# Antibody variants against beta-L-arabinobiosidase

The target is beta-L-arabinobiosidase (HypBA2) from *Bifidobacterium longum* subsp. *longum*.

Target sequence: TNVDSASKSTTNVAKDADVTGTTYAEKDTNYPAKNAVDGKTVMESFWGTKGSENKTDTLNIKFKDGKQKIDDIRLYFYQSSSSQTISGYAEPANYKLEYQKDDGTWAPIADQVRTPNYAGANYNRIQFTPVETTTIRVTFTPQAGMAVGVKEIEAYNT

Starting antibody Fv, numbered sequentially along each chain: VH: QVQLVQSGAEVKKPGASVKVSCKAFGYTFYDYYLHWVRQAPGQGLEWVGRINPNKGDTIYAQKFQGRVTMTRDTSISTAYMELSRLRSDDTAVYYCARDMQFEPAYFDYWGQGTMVTVSS VL: DIQMTQSPSSVSASVGDRVTIACRASQSILDYLNWYQQRPGKAPQLLIYLASRLQSGVPSRFSGSGSGTDFTLTINSLQPEDFATYYCQQDYNYYWTFGGGTKLEIK

A model of the two together, with the target as the first chain:
Amino acid sequence: TNVDSASKSTTNVAKDADVTGTTYAEKDTNYPAKNAVDGKTVMESFWGTKGSENKTDTLNIKFKDGKQKIDDIRLYFYQSSSSQTISGYAEPANYKLEYQKDDGTWAPIADQVRTPNYAGANYNRIQFTPVETTTIRVTFTPQAGMAVGVKEIEAYNT
Amino acid sequence: QVQLVQSGAEVKKPGASVKVSCKAFGYTFYDYYLHWVRQAPGQGLEWVGRINPNKGDTIYAQKFQGRVTMTRDTSISTAYMELSRLRSDDTAVYYCARDMQFEPAYFDYWGQGTMVTVSS
Amino acid sequence: DIQMTQSPSSVSASVGDRVTIACRASQSILDYLNWYQQRPGKAPQLLIYLASRLQSGVPSRFSGSGSGTDFTLTINSLQPEDFATYYCQQDYNYYWTFGGGTKLEIK
């Protein structure tokens, strides 16, 4: 009667992950990639792509504790509003989720169920057939004229 | 069951515009992206663009940027594609296709197609 | 744009034959490759997604293989209903492109 301790859905394995390899180095020191994995979903702790000339930008998440089994990713986007001093951010038009295989090559995360089915500003839950990996990456396509802000990405085994 | 039903055939002159509709049945319309793909007679498939029916945002193939507008009316579960400044090489069957809820994206259901003929 | 090149453009075969159709991408698209069947006068229908995964309801005589730039659709033991045109399509960068198609004709 093995109690699967990995099924404890409260363990976020992306917290404090190594984000080296993220494609856009944030030029504003207030919005670096580490903000997406610091465990905070507050408005001013986000990785921001404002100023990027890339068509897409990729957030690279290497788990600090090595290889993990995951089946549940949560994404939180920053959205500019009239009550905020930080402008030009909206949820992406698309985001693409991939994991790194043991041989170092990348594969799509298959059979995702997204809630919501489009990028939501506050909360996005992506459930999928479990993968075992050391590293995930997410590639964001911004809406026209906007930048992408990622407040947090979390990964779980549920 | 899931079904996409498109408006009827259109005959247009060069320089005119055409608006094709695609009505969705059997699923929650604004939970899935909707794409438009065309096929000229005897030719292959060509992607035109995509709309997010929930938010209304669009992505268009570069070839069509500036000539195509995709919209929707969620109250009647209907998407629209309007192509302006028509020319004879726009003659094609225009399909709407539902993107799966899952990523990566692929088309699981297609409309029956709408023939648009552009001739002088 | 990612260019998708299909070969051959047409093939003649008999019922019971095994047929392979190739698709090549101009850059690596990992496994982001789909296959569609289009019967004359009908809309295309999905056969294979993520290079090798069969869509629900597709007969097991269809299979897909490949990764990166080179992909293959295989039809084992052709049936009369398989005479159609087949298209590959990439969805790697959300700016979808299709191959030129392969028409499969009865010999």
């Amino acid at each position: 009667t093995n109690v699967d301790s990995a099924s404890k859905s409260t363990t976020n394995v992306a917290k404090d992950a190594d984000v080296t390899g993220t494609t856009y180095a944030e030029k504003d020191t207030n919005y670096p990639a580490k903000n997406a994995v610091d465990g905070k979903t507050v408005m001013e702790s986000f990785w921001g792509t404002k100023g990027s000339e890339n068509k897409t930008d990729t957030l690279n998440i290497k788990f600090k504790d090595g290889k993990q089994k995951i089946d549940d990713i949560r994404l939180y986007f920053y959205q500019s509003s009239s009550s905020q001093t930080i402008s030009g951010y909206a949820e992406p038009a698309n985001y693409k989720l991939e994991y790194q295989k043991d041989d170092g090559t990348w594969a799509p995360i298959a059979d995702q169920v997204r809630t919501p089915n489009y990028a939501g500003a506050n909360y996005n839950r992506i459930q999928f057939t479990p993968v075992e990996t050391t590293t995930i990456r997410v590639t964001f396509t911004p809406q026209a004229g906007m930048a992408v802000g990622v407040k947090e990405i979390e990964a779980y085994n549920t | 069951q899931v079904q996409l039903v498109q408006s009827g055939a259109e005959v247009k002159k060069p320089g005119a515009s055409v608006k094709v509709s695609c009505k969705a049945f059997g699923y929650t319309f604004y939970d899935y992206y909707l794409h438009w793909v065309r096929q000229a007679p005897g030719q292959g498939l060509e992607w035109v663009g995509r709309i997010n029916p929930n938010k209304g945002d669009t992505i268009y193939a570069q070839k069509f940027q500036g000539r195509v507008t995709m919209t929707r009316d969620t109250s009647i579960s209907t998407a629209y594609m309007e192509l302006s400044r028509l020319r004879s090489d726009d003659t094609a069957v225009y399909y709407c296709a539902r993107d799966m809820q899952f990523e990566p994206a692929y088309f699981d259901y297609w409309g029956q197609g709408t023939m648009v003929t552009v001739s002088s | 744009d990612i260019q998708m090149t299909q070969s051959p453009s047409s093939v003649s075969a008999s019922v019971g034959d095994r047929v392979t159709i190739a698709c090549r991408a101009s850059q690596s698209i990992l496994d982001y490759l789909n296959w569609y069947q289009q019967r004359p006068g009908k809309a295309p229908q999905l056969l294979i997604y993520l290079a090798s995964r069969l869509q629900s309801g597709v007969p097991s005589r269809f299979s897909g293989s490949g990764s990166g730039t080179d992909f293959t659709l295989t039809i084992n033991s052709l049936q009369p209903e398989d005479f159609a045109t087949y298209y590959c399509q990439q969805d790697y960068n959300y700016y979808w492109t299709f191959g030129g198609g392969t028409k499969l004709e009865i010999k």

All structures and changes in binding described here are predictions, not measurements.

## 1. What does heavy methionine 100 to glutamine do?

The replacement is predicted to be neutral, so methionine stays. Neither side chain keeps in touch with the target from this CDR-H3 position, which may explain why added polarity matters little.

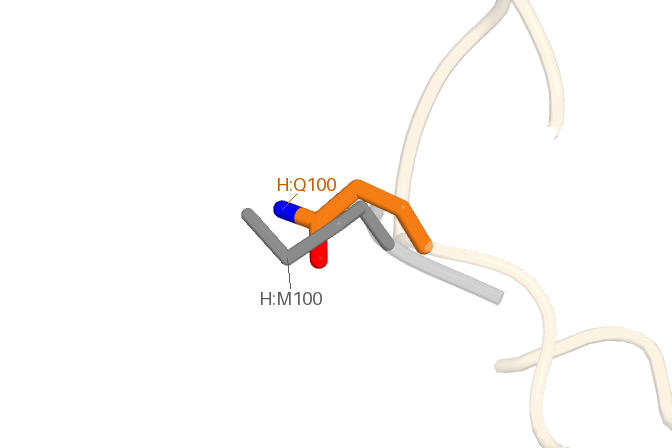
Heavy methionine 100 (gray) to glutamine (orange), with no target residue (blue in other close-ups) near enough to draw. Dashes in these pictures mark polar contacts in a single prediction; the text counts only contacts that most of the models share.

## 2. How does heavy glutamate 103 to tryptophan fare?

It is predicted to be beneficial and is carried forward. In CDR-H3, glutamate rests against target Arg114. Tryptophan instead lies across target Asn94, Tyr95 and Lys96, while its backbone hydrogen-bonds to target Gln112 and Arg114. Its broad ring probably covers this strand better than a small acidic group can.

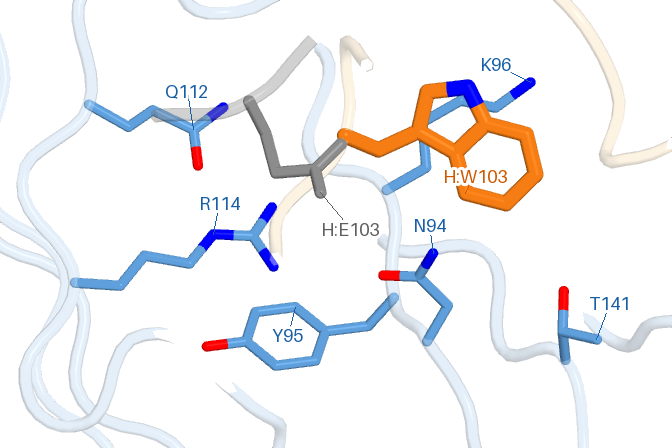
Heavy glutamate 103 to tryptophan, with target Asn94, Tyr95, Lys96, Gln112 and Arg114.

## 3. What about heavy lysine 55 to glutamine with heavy glutamine 101 to phenylalanine?

The pair is predicted to be severely damaging and is dropped. Lys55, in CDR-H2, forms a salt bridge with target Glu91, which uncharged glutamine cannot do. Gln101, in CDR-H3, has no lasting contact beforehand. The variant cannot be placed reliably on the target, and neither replacement can be blamed alone.

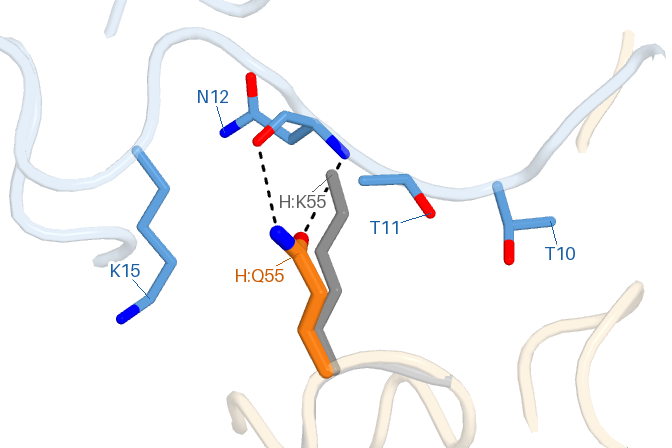
Heavy lysine 55 to glutamine, with the old binder overlaid on the new pose near target Thr10, Thr11, Asn12 and Lys15.

## 4. What follows from light aspartate 31 to phenylalanine with light tyrosine 32 to isoleucine?

These CDR-L1 replacements are predicted to destabilize the complex greatly, and neither is kept. Both original residues touch target Pro108, and light Tyr32 also leans on target Lys96 and hydrogen-bonds to target Glu98. Losing its ring and hydroxyl is a plausible cause, but the new pose is too uncertain to interpret.

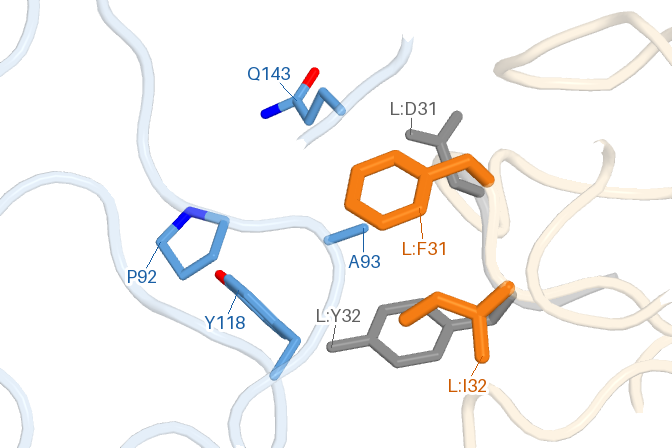
Light aspartate 31 to phenylalanine and tyrosine 32 to isoleucine, with the old binder overlaid on the new pose near target Pro92, Ala93, Tyr118 and Gln143.

## 5. How about heavy lysine 55 to arginine with heavy glutamine 101 to glycine?

Together they are predicted to be advantageous, giving the best design so far. Arginine keeps lysine's salt bridge to target Glu91 and its hydrogen bond to the backbone of target Ala119, and adds a bond to the backbone of target Pro92. Heavy Gly101 only grazes the target. Arginine's wider array of donors may help, as may glycine's flexibility, but this step cannot separate them.

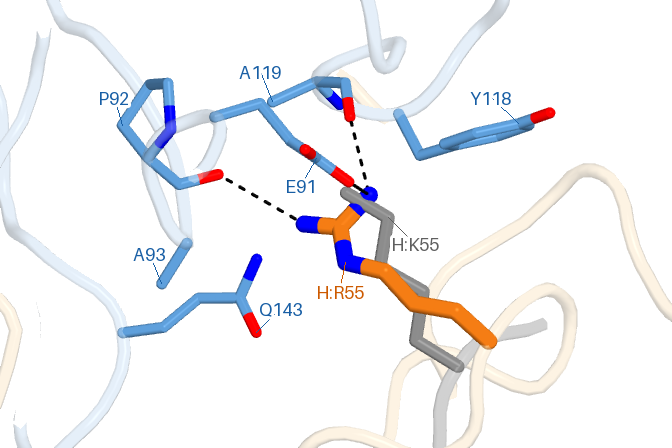
Heavy lysine 55 to arginine, with target Glu91, Pro92, Ala119 and Gln143.

## 6. What does heavy phenylalanine 102 to aspartate change?

Aspartate is predicted to be tolerated, but is not adopted. In CDR-H3, phenylalanine sits against target Gln112 and Arg114, whereas aspartate hydrogen-bonds to the side chain and backbone of Gln112. Polar bonds seem to make up for the lost packing.

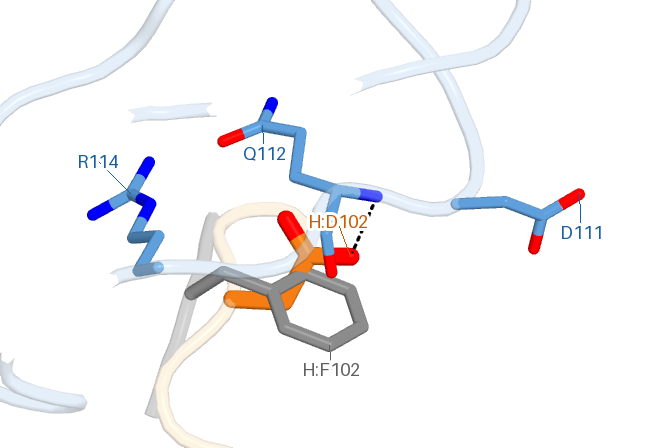
Heavy phenylalanine 102 to aspartate, with target Asp111, Gln112 and Arg114.

## 7. What comes of heavy alanine 105 to tryptophan with light asparagine 93 to aspartate?

This combination is predicted to be deleterious and is set aside. Neither original residue, in CDR-H3 and CDR-L3 respectively, holds the target steadily. The new tryptophan finds no partner, and the aspartate merely brushes target Lys96 and Thr141. The cost may be indirect, since heavy Trp103 slips off target Asn94 and Tyr95.

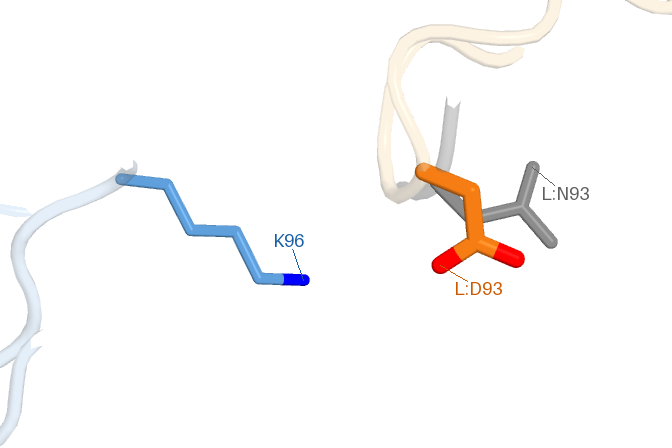
Light asparagine 93 to aspartate, with target Lys96.

## 8. Does heavy tyrosine 33 to leucine matter?

The effect is predicted to be neutral, and tyrosine remains. From CDR-H1, it hydrogen-bonds to the target backbone at Ala93 and Ala119 and nestles against target Asn94 and Tyr118. Leucine only skims the latter residues. Backbone hydrogen bonds gained by heavy Asp31 and Trp103 may compensate.

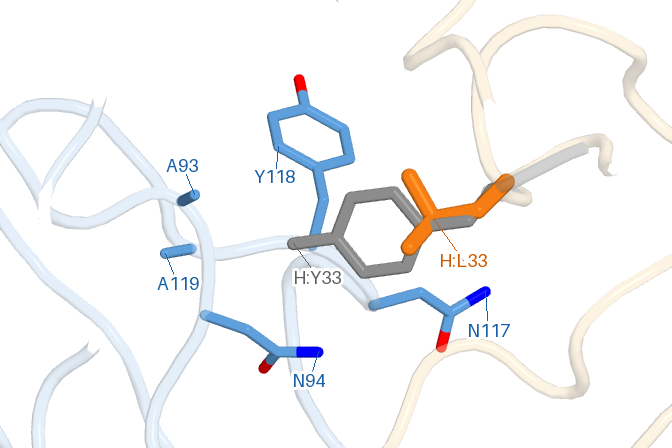
Heavy tyrosine 33 to leucine, with target Ala93, Asn94, Tyr118 and Ala119.

## 9. How does light tyrosine 95 to proline turn out?

Proline is predicted to destabilize the complex, so it is rejected. Neither residue engages the target consistently, but proline restricts the backbone and could reshape CDR-L3 and its neighbours. In keeping with that, heavy Phe102 and Trp103 lose contacts with target Gln112, although Trp103 gains others.

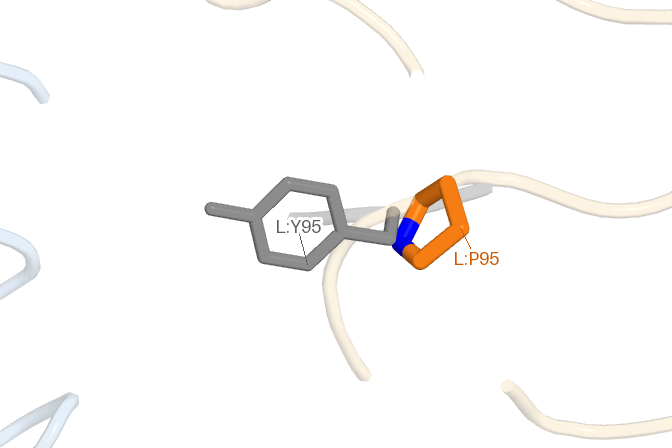
Light tyrosine 95 to proline, with no target residue near enough to draw.

## 10. What about heavy tyrosine 33 to asparagine?

Asparagine is predicted to be tolerated, leaving the best design so far unchanged. It trades tyrosine's bonds to the target backbone for hydrogen bonds to target Tyr118, while heavy Asp31 picks up target Asn117. This target loop apparently accepts several arrangements.

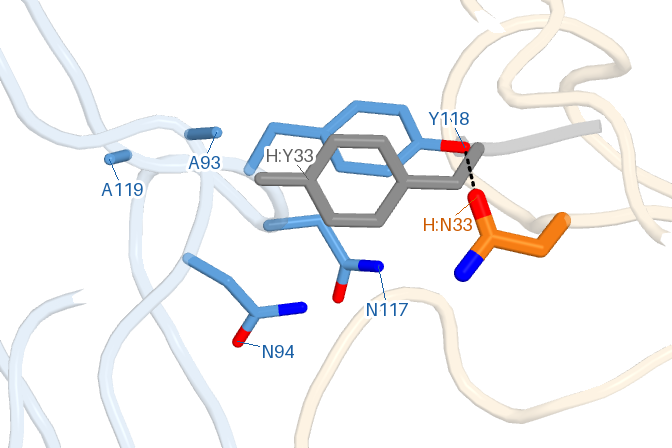
Heavy tyrosine 33 to asparagine, with target Ala93, Asn117, Tyr118 and Ala119.

## 11. What does heavy arginine 50 to isoleucine do?

It is predicted to stabilize the complex and joins the best design so far. In CDR-H2, arginine hydrogen-bonds to the backbone of target Ala93, while isoleucine makes no persistent contact. Nothing is gained elsewhere, so the contacts do not explain the result. Possibly, confining arginine's charge costs more than its bond returns.

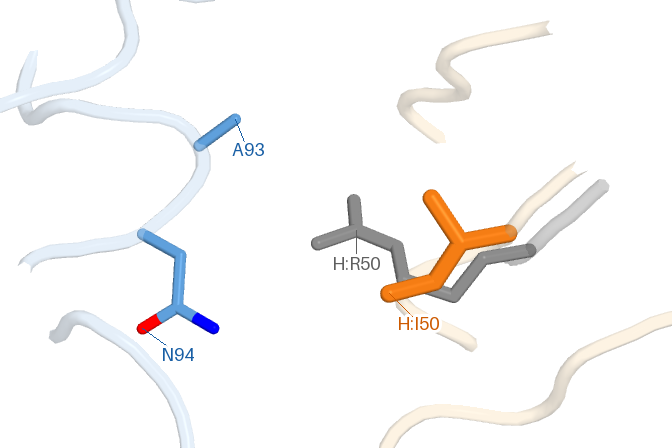
Heavy arginine 50 to isoleucine, with target Ala93 and Asn94.

## 12. How do light leucine 30 to isoleucine and light tyrosine 32 to histidine fare?

They are predicted to be strongly deleterious and are discarded. Beforehand, light Leu30 rests on target Trp106, and light Tyr32 spans target Lys96, Glu98 and Pro108. No trustworthy pose emerges afterwards. As in step 4, suspicion falls on losing Tyr32, though neither step isolates it.

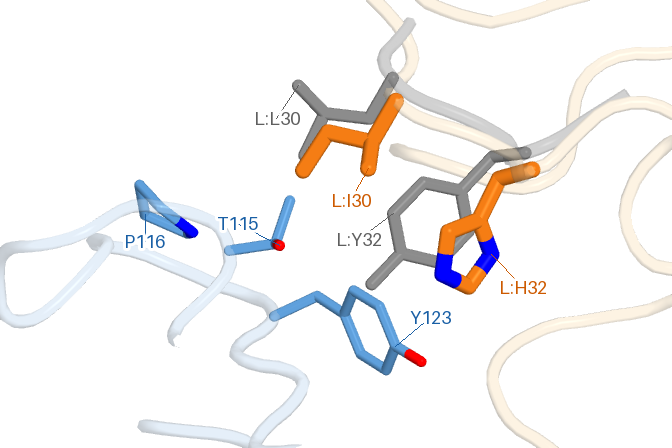
Light leucine 30 to isoleucine and tyrosine 32 to histidine, with the old binder overlaid on the new pose near target Thr115, Pro116 and Tyr123.

## 13. What is the effect of heavy arginine 55 to histidine?

The replacement is predicted to be damaging, so arginine stays. Histidine still touches and hydrogen-bonds to target Glu91, but loses the salt bridge, the packing against target Gln143 and the bonds to the target backbone at Pro92 and Ala119. Being shorter and mostly uncharged, it probably cannot bridge these loops.

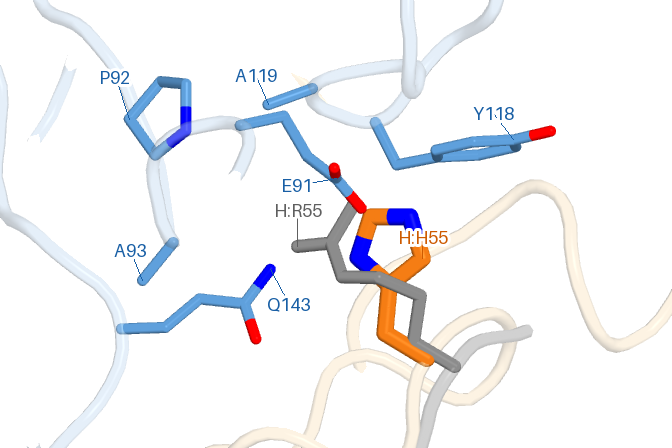
Heavy arginine 55 to histidine, with target Glu91, Pro92, Ala119 and Gln143.

## 14. What about heavy tryptophan 103 to glutamate with light leucine 30 to histidine?

This pair is predicted to be highly damaging and is not kept. Glutamate retains target Lys96 and Gln112 but lets go of target Asn94 and Tyr95. Histidine swaps leucine's hydrophobic contact with target Trp106 for a hydrogen bond to target Glu98. Step 2 suggests that losing tryptophan contributes, while histidine's share is unknown.

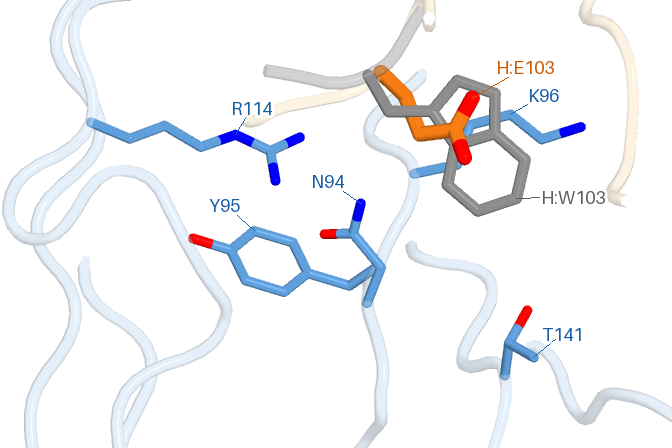
Heavy tryptophan 103 to glutamate, with target Asn94, Tyr95, Lys96 and Arg114.

## What does this target want from a binder?

The best variant overall combines four heavy-chain replacements: arginine 50 to isoleucine, lysine 55 to arginine, glutamine 101 to glycine and glutamate 103 to tryptophan. It is predicted to form a far more stable complex than the starting design, with a confidently modelled interface.

Its sequence: VH: QVQLVQSGAEVKKPGASVKVSCKAFGYTFYDYYLHWVRQAPGQGLEWVGIINPNRGDTIYAQKFQGRVTMTRDTSISTAYMELSRLRSDDTAVYYCARDMGFWPAYFDYWGQGTMVTVSS VL: DIQMTQSPSSVSASVGDRVTIACRASQSILDYLNWYQQRPGKAPQLLIYLASRLQSGVPSRFSGSGSGTDFTLTINSLQPEDFATYYCQQDYNYYWTFGGGTKLEIK

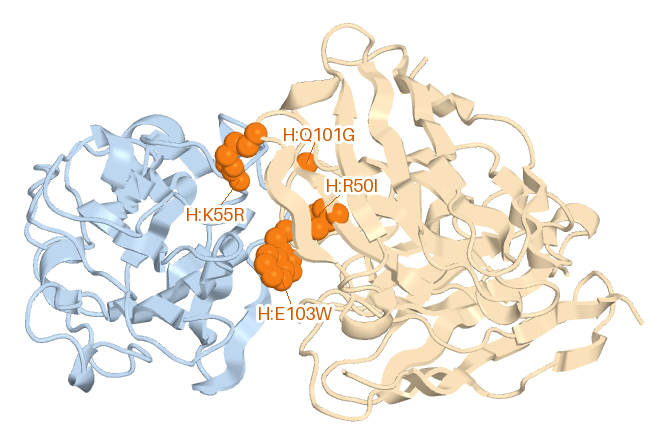
The whole final complex, with the target pale blue, the binder pale orange and side chains that differ from the start as orange spheres.

The predictions favor a large aromatic at heavy 103, over target Asn94 to Lys96, and a long, positive hydrogen-bond donor at heavy 55, beside target Glu91. They prefer isoleucine to arginine at heavy 50, while glycine at heavy 101 is supported only alongside heavy Arg55. On the light chain, they favor keeping hydrophobic Leu30 against target Trp106 and the ring and hydroxyl of Tyr32 at target Glu98, though that evidence comes from paired replacements.

Heavy 33, 100 and 102 appear more forgiving. The changes to avoid are histidine at heavy 55, proline at light 95, the paired CDR-L1 replacements and the combinations in steps 3, 7 and 14.